Target, an NrtR DNA-binding winged helix domain-containing protein from Actinomycetes: MDELAFDHRTILTDALERARSLLEYTTLATAFCAATFTINDLQKVYEIVWGIPVDPRNFRRKVKNVSGFVEDTGHRRHSNGRPAILYRPGPAHAPHPAMLRTSNGL

Starting minibinder, 81 residues: MSKRLERLYEGFKILKEEGFTTEFFIESVLNPEYRAELRENVRIFLENFDKIVASGLRPATAKVLKAKGYIEQYLEEEERR

The two are predicted to dock like this:
């Protein structure tokens, strides 16, 4: 019992980290969005994939710091809140360490 | 282009028609310079696609599920080779 619980915890952690690491090194997350999307739309994708909440301000900062990840379309989505910038995928196509998750970042 | 690549291309084209942003994958099928990473990127996509569909963030329409099947067939055939 105790031996299985110990090994099970380590194995589970490793599997989760492998899945999360692969996405963090790519710009593939935009493939799950519509043709135009807000930063909030993209954040929901990462939150589902990682299974944890992320801070919106830090997420926005990290997305905007990745050169060529997303592009401002010049259009806005209007809703019951303030208008949101609509983005499209930027020119970055190759994997790079764009969206590393940290304890306080993503 | 091989039948496996044609099926993969069709899968991502259907997803694009269903409102996904899959141009990167379509370009990767069409451009031999990106083919070396194609299998791994498709694997990453499918693993995360299942989470997205299960969450309800994107609808699992009949066309979306058909496209998923085409993309899965590609990966299954690649793993047999």
């Amino acid at each position: 019992m105790d031996e299985l619980a110990f090994d099970h915890r380590t194995i589970l952690t490793d599997a989760l980290e492998r899945a999360r690491s692969l996405l963090e090194y790519t710009t593939l997350a935009t493939a799950f969005c519509a043709a135009t999307f807000t930063i909030n739309d993209l954040q929901k994708v990462y939150e589902i994939v990682w299974g944890i909440p992320v801070d919106p301000r830090n997420f926005r900062r990290k997305v905007k710091n990745v050169s060529g990840f997303v592009e401002d379309t010049g259009h806005r989505r209007h809703s019951n809140g303030r208008p949101a910038i609509l983005y499209r995928p930027g020119p970055a196509h190759a994997p790079h360490p764009a969206m590393l998750r940290t304890s306080n970042g993503l | 282009m091989s039948k496996r690549l044609e099926r993969l291309y069709e899968g991502f084209k259907i997803l694009k028609e269903e409102g996904f942003t899959t141009e990167f994958f379509i370009e990767s099928v069409l451009n031999p310079e990106y083919r070396a990473e194609l299998r791994e990127n498709v694997r990453i996509f499918l693993e995360n696609f299942d989470k997205i569909v299960a969450s309800g963030l994107r609808p699992a329409t009949a066309k979306v599920l058909k496209a998923k099947g085409y993309i899965e067939q590609y990966l299954e055939e690649e793993e047999r080779r």

The site comprised a largely hydrophobic helical surface of the target, including L22, L28, A31, F32, V45, I48 and V49, together with the C33–A35 loop and nearby P89 and H93. The binder approached it with its second and third helices and the flanking loops. All structures and all gains, losses and neutral effects described here were computed, not measured.

## Round 1: T21I

Where T21I was made, predicted affinity fell steeply. Binder loop residue T21 had hydrogen-bonded to the backbone of target A31 and C33–A35 and rested against P89. The variant could not be placed reliably on the target, possibly because isoleucine lacks the hydroxyl that lets threonine satisfy exposed backbone groups.

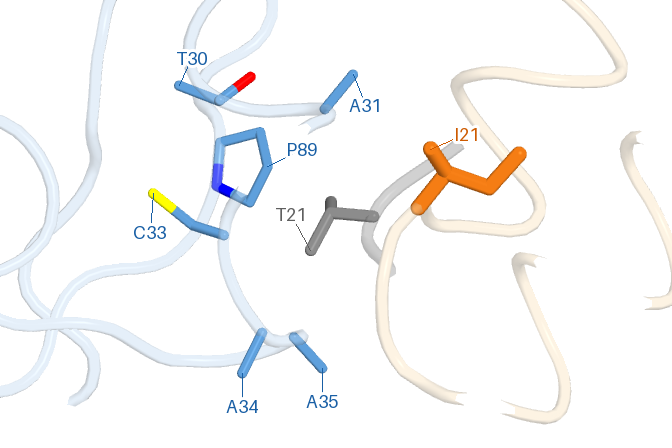
T21I overlaid on the earlier pose near target A31, C33–A35 and P89, with the old side chain gray, the new one orange and target residues blue. In every panel, a dashed line is a polar contact in that particular model; the text goes by what most predictions agree on, which may be fewer bonds.

## Round 2: T21N

Per the model, T21N probably raised affinity, and the variant became the current lead. Asparagine kept the main-chain bond to target A31 and the P89 contact, and also packed against A31. A small amide plausibly suits this backbone-lined spot, but the bonds to target C33–A35 were absent here, so the contacts did not fully explain the gain.

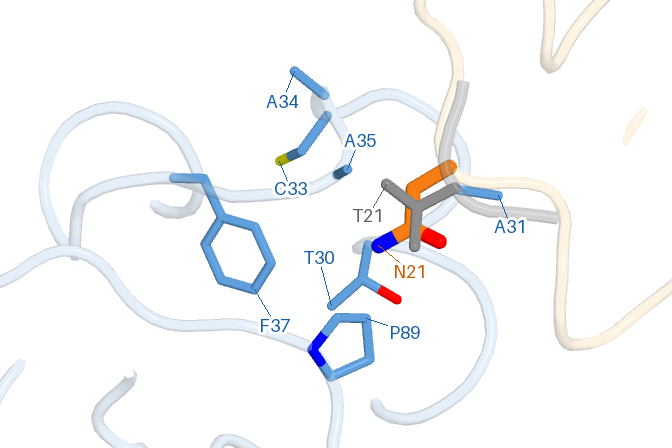
T21N beside target T30, A31, C33–A35 and P89.

## Round 3: F20V

With F20V, predicted affinity was greatly diminished relative to the current lead. Binder F20 had packed from its loop against target F32, and no dependable binding pose emerged with valine. The shorter side chain probably could not replace that aromatic contact.

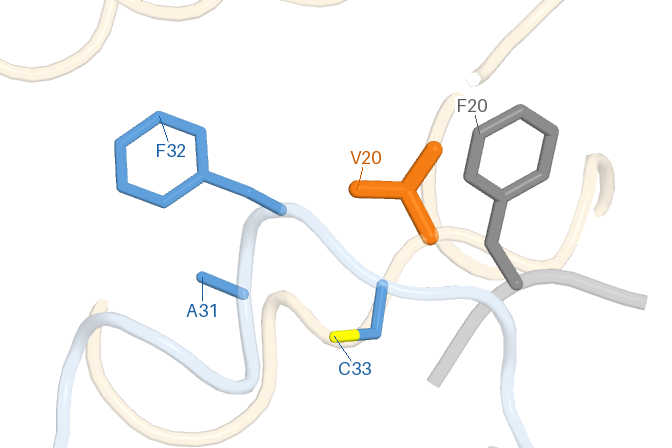
F20V near target A31, F32 and C33.

## Round 4: N21K

The N21K mutation tended to worsen modelled binding severely. Binder N21 had sat against target A31 and P89, whereas the lysine variant had no well-defined position. Taken with threonine and isoleucine, this suggested a need for a short, neutral, polar side chain.

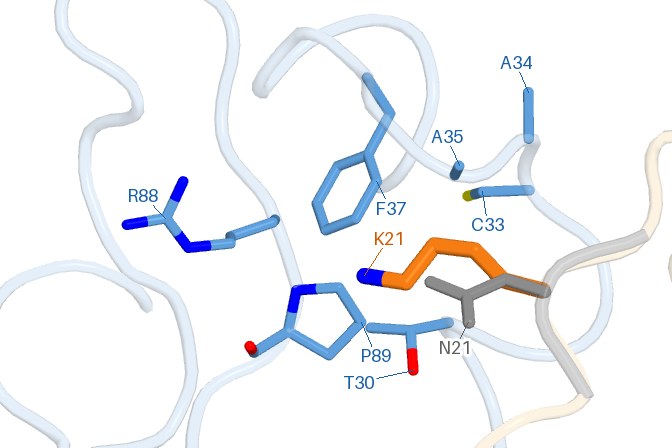
N21K overlaid on the earlier pose near target T30, C33–A35 and P89.

## Round 5: F45H

F45H appeared to impair predicted binding. Both rings, on binder helix 3, packed against target F32. Binder I44 gained contacts with target R18 and A19, while binder N21 lost its packing on target A31. The more polar imidazole was probably a poorer partner for the target's phenyl ring.

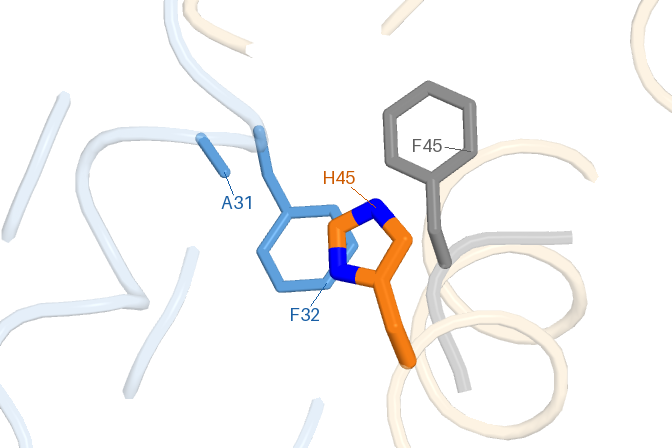
F45H beside target A31 and F32.

## Round 6: L57R

Where L57R was introduced, computed affinity slipped. Binder L57, in the loop after helix 3, had touched target K44, V45 and I48. Arginine retained K44 and I48 but lost V45, which suggested a poorer hydrophobic fit, perhaps compounded by positive charge near the target lysine.

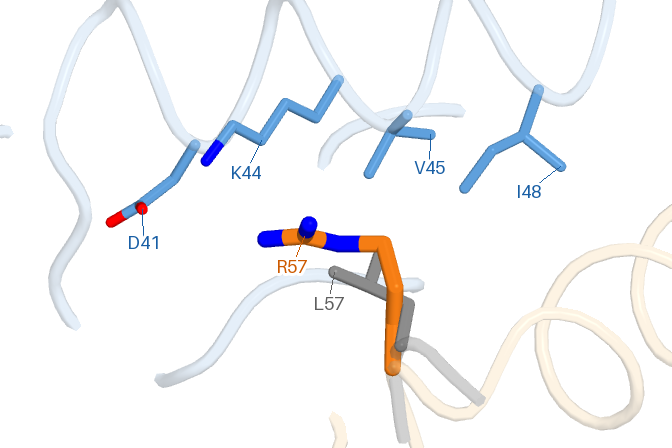
L57R among target D41, K44, V45 and I48.

## Round 7: S55K

According to the model, S55K probably lowered affinity. Serine and lysine, late in binder helix 3, both contacted target I48, so the contacts offered no clear cause. A longer side chain may have been harder to accommodate.

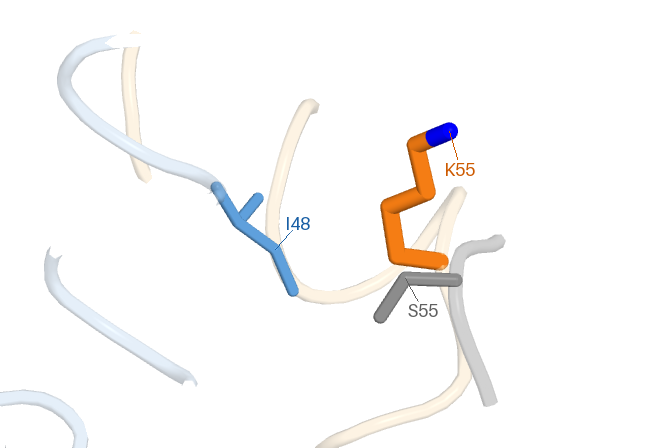
S55K next to target I48.

## Round 8: F24M

Under F24M, the predicted affinity of the current lead was essentially retained, and the mutation was not adopted. On binder helix 2, F24 had contacted target A92 and H93; methionine kept H93 and exchanged A92 for L28. A flexible nonpolar chain seemed an adequate substitute for the ring.

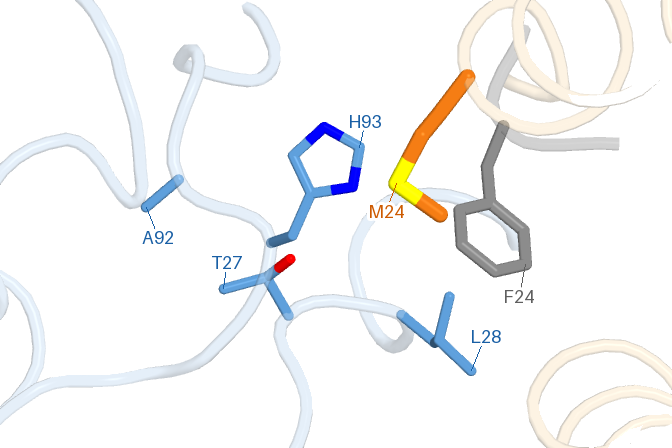
F24M near target T27, L28, A92 and H93.

## Round 9: L57N

L57N tended to weaken modelled binding drastically. Leucine had covered target K44, V45 and I48, and the asparagine variant could not be docked with any certainty. Arginine's long aliphatic stem had preserved part of that packing, which a short amide presumably could not do.

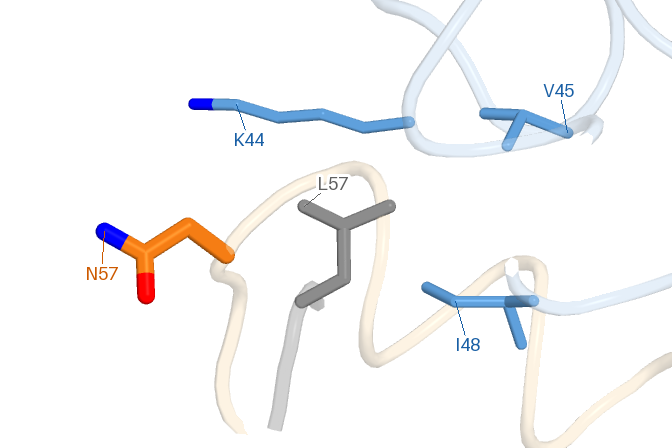
L57N overlaid on the earlier pose at target K44, V45 and I48.

## Round 10: I52L

I52L appeared to reduce predicted binding. Binder I52, on helix 3, had packed against target F32, V45 and I48; leucine kept these and added V49. The extra contact did not explain a loss, although isoleucine's β-branched shape may have fitted the patch better.

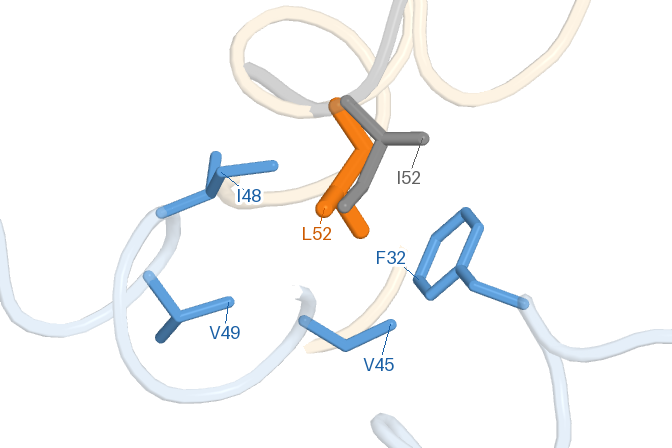
I52L among target F32, V45, I48 and V49.

## Round 11: Y34Q

Where Y34Q was made, expected affinity dropped sharply. Y34, on binder helix 3, had lain against target H93, and the glutamine variant gave no trustworthy pose. That contact alone seemed insufficient to explain so large an effect; the ring may also have supported the binder's fold.

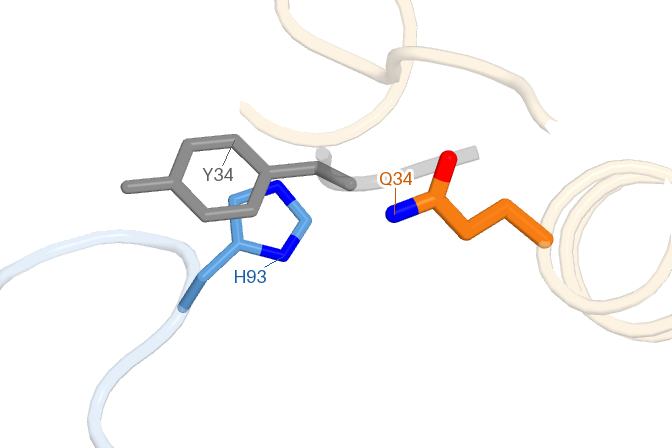
Y34Q overlaid on the earlier pose beside target H93.

## Round 12: F25Q

By the model's estimate, F25Q probably boosted affinity, and it joined T21N in the current lead. F25, on binder helix 2, had packed against target L28, whereas glutamine only grazed target T27 and A31. Binder I44 also lost target L28, but binder G19 gained a main-chain hydrogen bond with target A35, and binder R58 reached target A34. Removing the ring may have let the binder settle closer to the target loop.

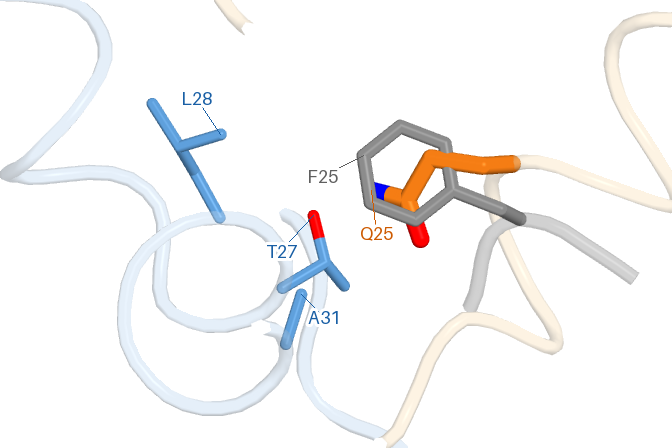
F25Q near target T27, L28 and A31.

## Round 13: S55I

With S55I, computed affinity was far below that of the current lead. The serine had abutted target I48, and no credible complex was obtained with isoleucine. Because both charged and hydrophobic replacements fared poorly, limited room was a plausible explanation.

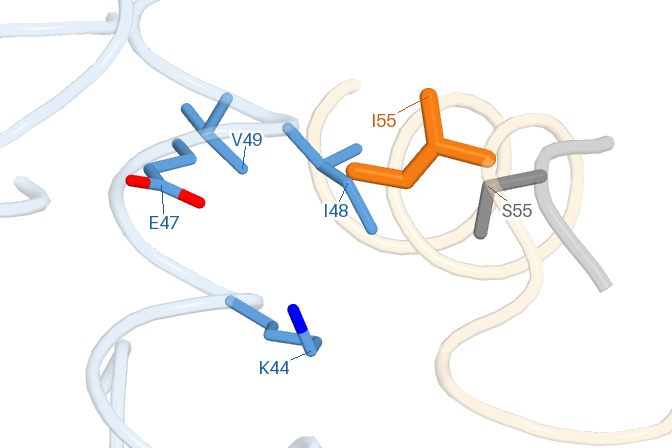
S55I overlaid on the earlier pose near target K44, E47, I48 and V49.

## Round 14: N48I

N48I tended to improve modelled binding and was carried forward with T21N and F25Q. On binder helix 3, asparagine had touched target F32 and V49; isoleucine additionally reached target A19, L23 and L28, probably filling a hydrophobic hollow ill suited to an amide. Binder I44 gained target A19, and binder F24 lost target T27. Binder K51 traded its hydrogen bond to the target V49 backbone for packing on target L16.

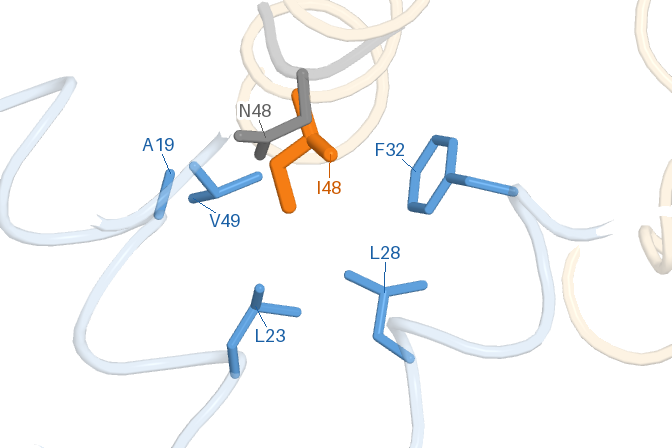
Binder N48I among target A19, L23, L28, F32 and V49.

## Round 15: F24Y

F24Y appeared to have no real effect on predicted binding, and phenylalanine was kept. Either ring packed against target H93, and the added hydroxyl found no partner on the target. As with methionine, the position seemed tolerant of large, mostly nonpolar side chains.

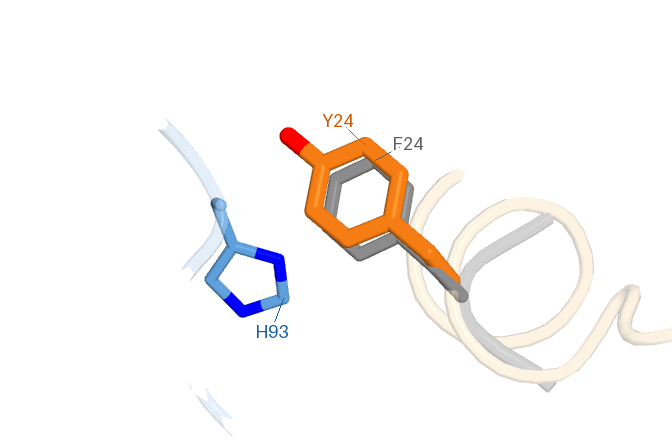
F24Y beside target H93.

## Round 16: R58K

Where R58K was made, predicted affinity declined. Binder loop residue R58 had hydrogen-bonded to the backbone of target F32 and C33 and packed against A34, whereas lysine merely touched F32. Binder G19 also lost its bond to target A35, and binder L57 lost target K44 and V45. Since the charge was conserved, the guanidinium group's hydrogen bonding was probably what held this region in place.

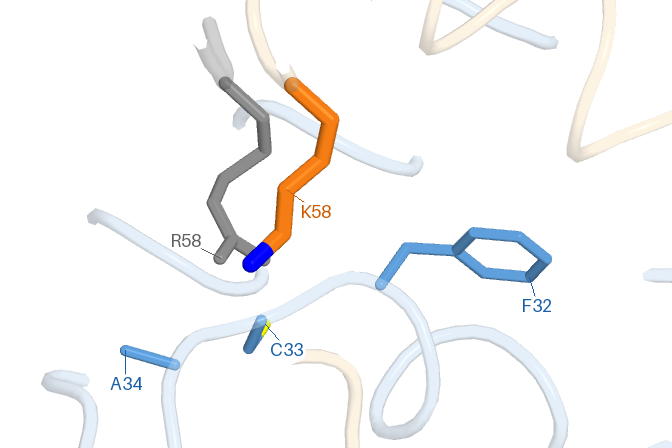
R58K at target F32, C33 and A34.

## Round 17: R39A

Per the model, R39A probably left affinity about the same, and it was not retained. Neither side chain at this position in binder helix 3 engaged the target consistently. Binder I48 lost its contact with target L23, at no evident cost.

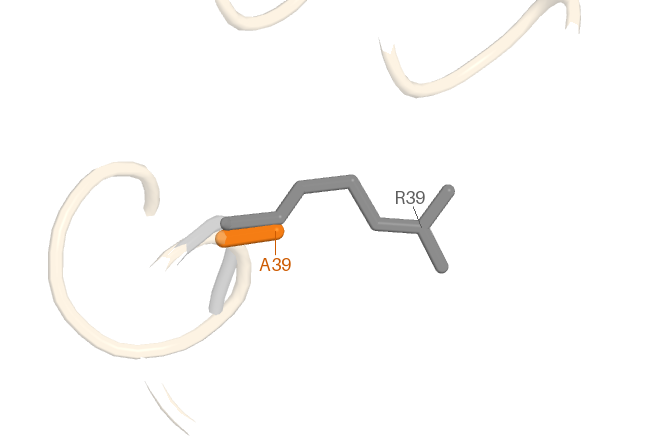
R39A, with no target residue close enough to be drawn.

## Round 18: A36G

With A36G, expected affinity stayed near that of the current lead, which remained unchanged. Neither residue made a persistent target contact. Glycine often destabilizes helices, but any such effect on binder helix 3 was not apparent.

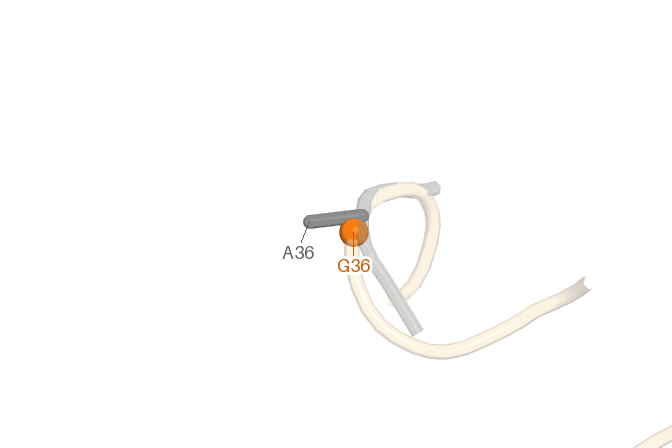
A36G, with no target residue within drawing range.

## Round 19: S28R

S28R tended to leave modelled binding alone and was not adopted. Serine on binder helix 2 had no stable contact with the target, and the longer, charged arginine established none.

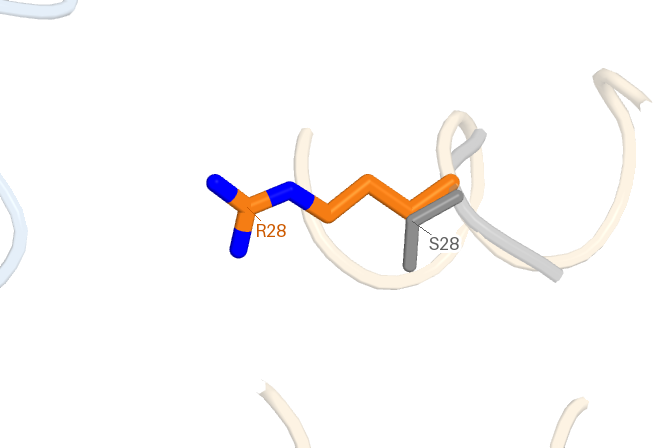
S28R, with no target residue near enough to show.

## Final design and target preferences

The best design combined T21N, F25Q and N48I, and was predicted to bind far better than the starting minibinder, with a confidently modelled interface.

Final sequence: MSKRLERLYEGFKILKEEGFNTEFQIESVLNPEYRAELRENVRIFLEIFDKIVASGLRPATAKVLKAKGYIEQYLEEEERR

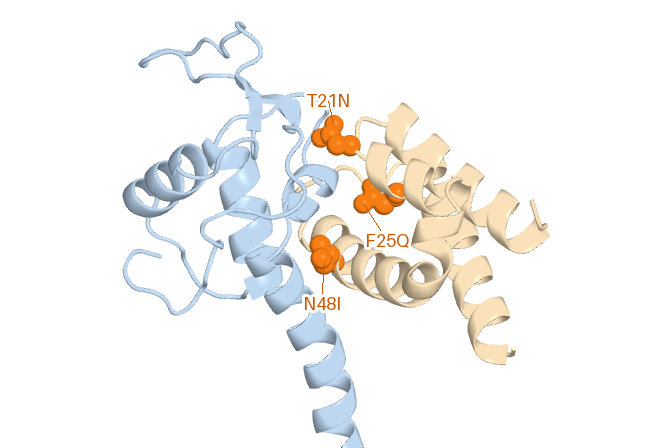
The final complex, with the target pale blue, the binder pale orange and side chains that differ from the start as orange spheres.

The predictions favored a hydrophobic core around target F32, formed by binder F20, F45, I48, F49 and I52, with binder L57 covering target K44, V45 and I48. Phenylalanine was preferred at binder positions 20 and 45, isoleucine at 48 and 52, and leucine at 57. Binder I44 extended the packing to target R18, A19 and L22, and binder E40 formed a salt bridge with target R18, although neither was varied.

The target's exposed backbone called for polar partners. A short, neutral side chain was favored at binder position 21, where asparagine in the final model bonded to target T30, C33 and A34, and arginine was favored at 58. Elsewhere on the binder, glutamine was preferred to phenylalanine at 25, serine to larger residues at 55, and tyrosine to glutamine at 34. Positions 24, 28, 36 and 39 tolerated the replacements tried.

The predictions argued against isoleucine or lysine at binder positions 21 and 55, a small side chain at 20, and polar replacements at 45 or 57. Even the conservative exchanges I52L and R58K were disfavored, suggesting that this target discriminates by side-chain shape and hydrogen-bond geometry as well as by hydrophobicity and charge.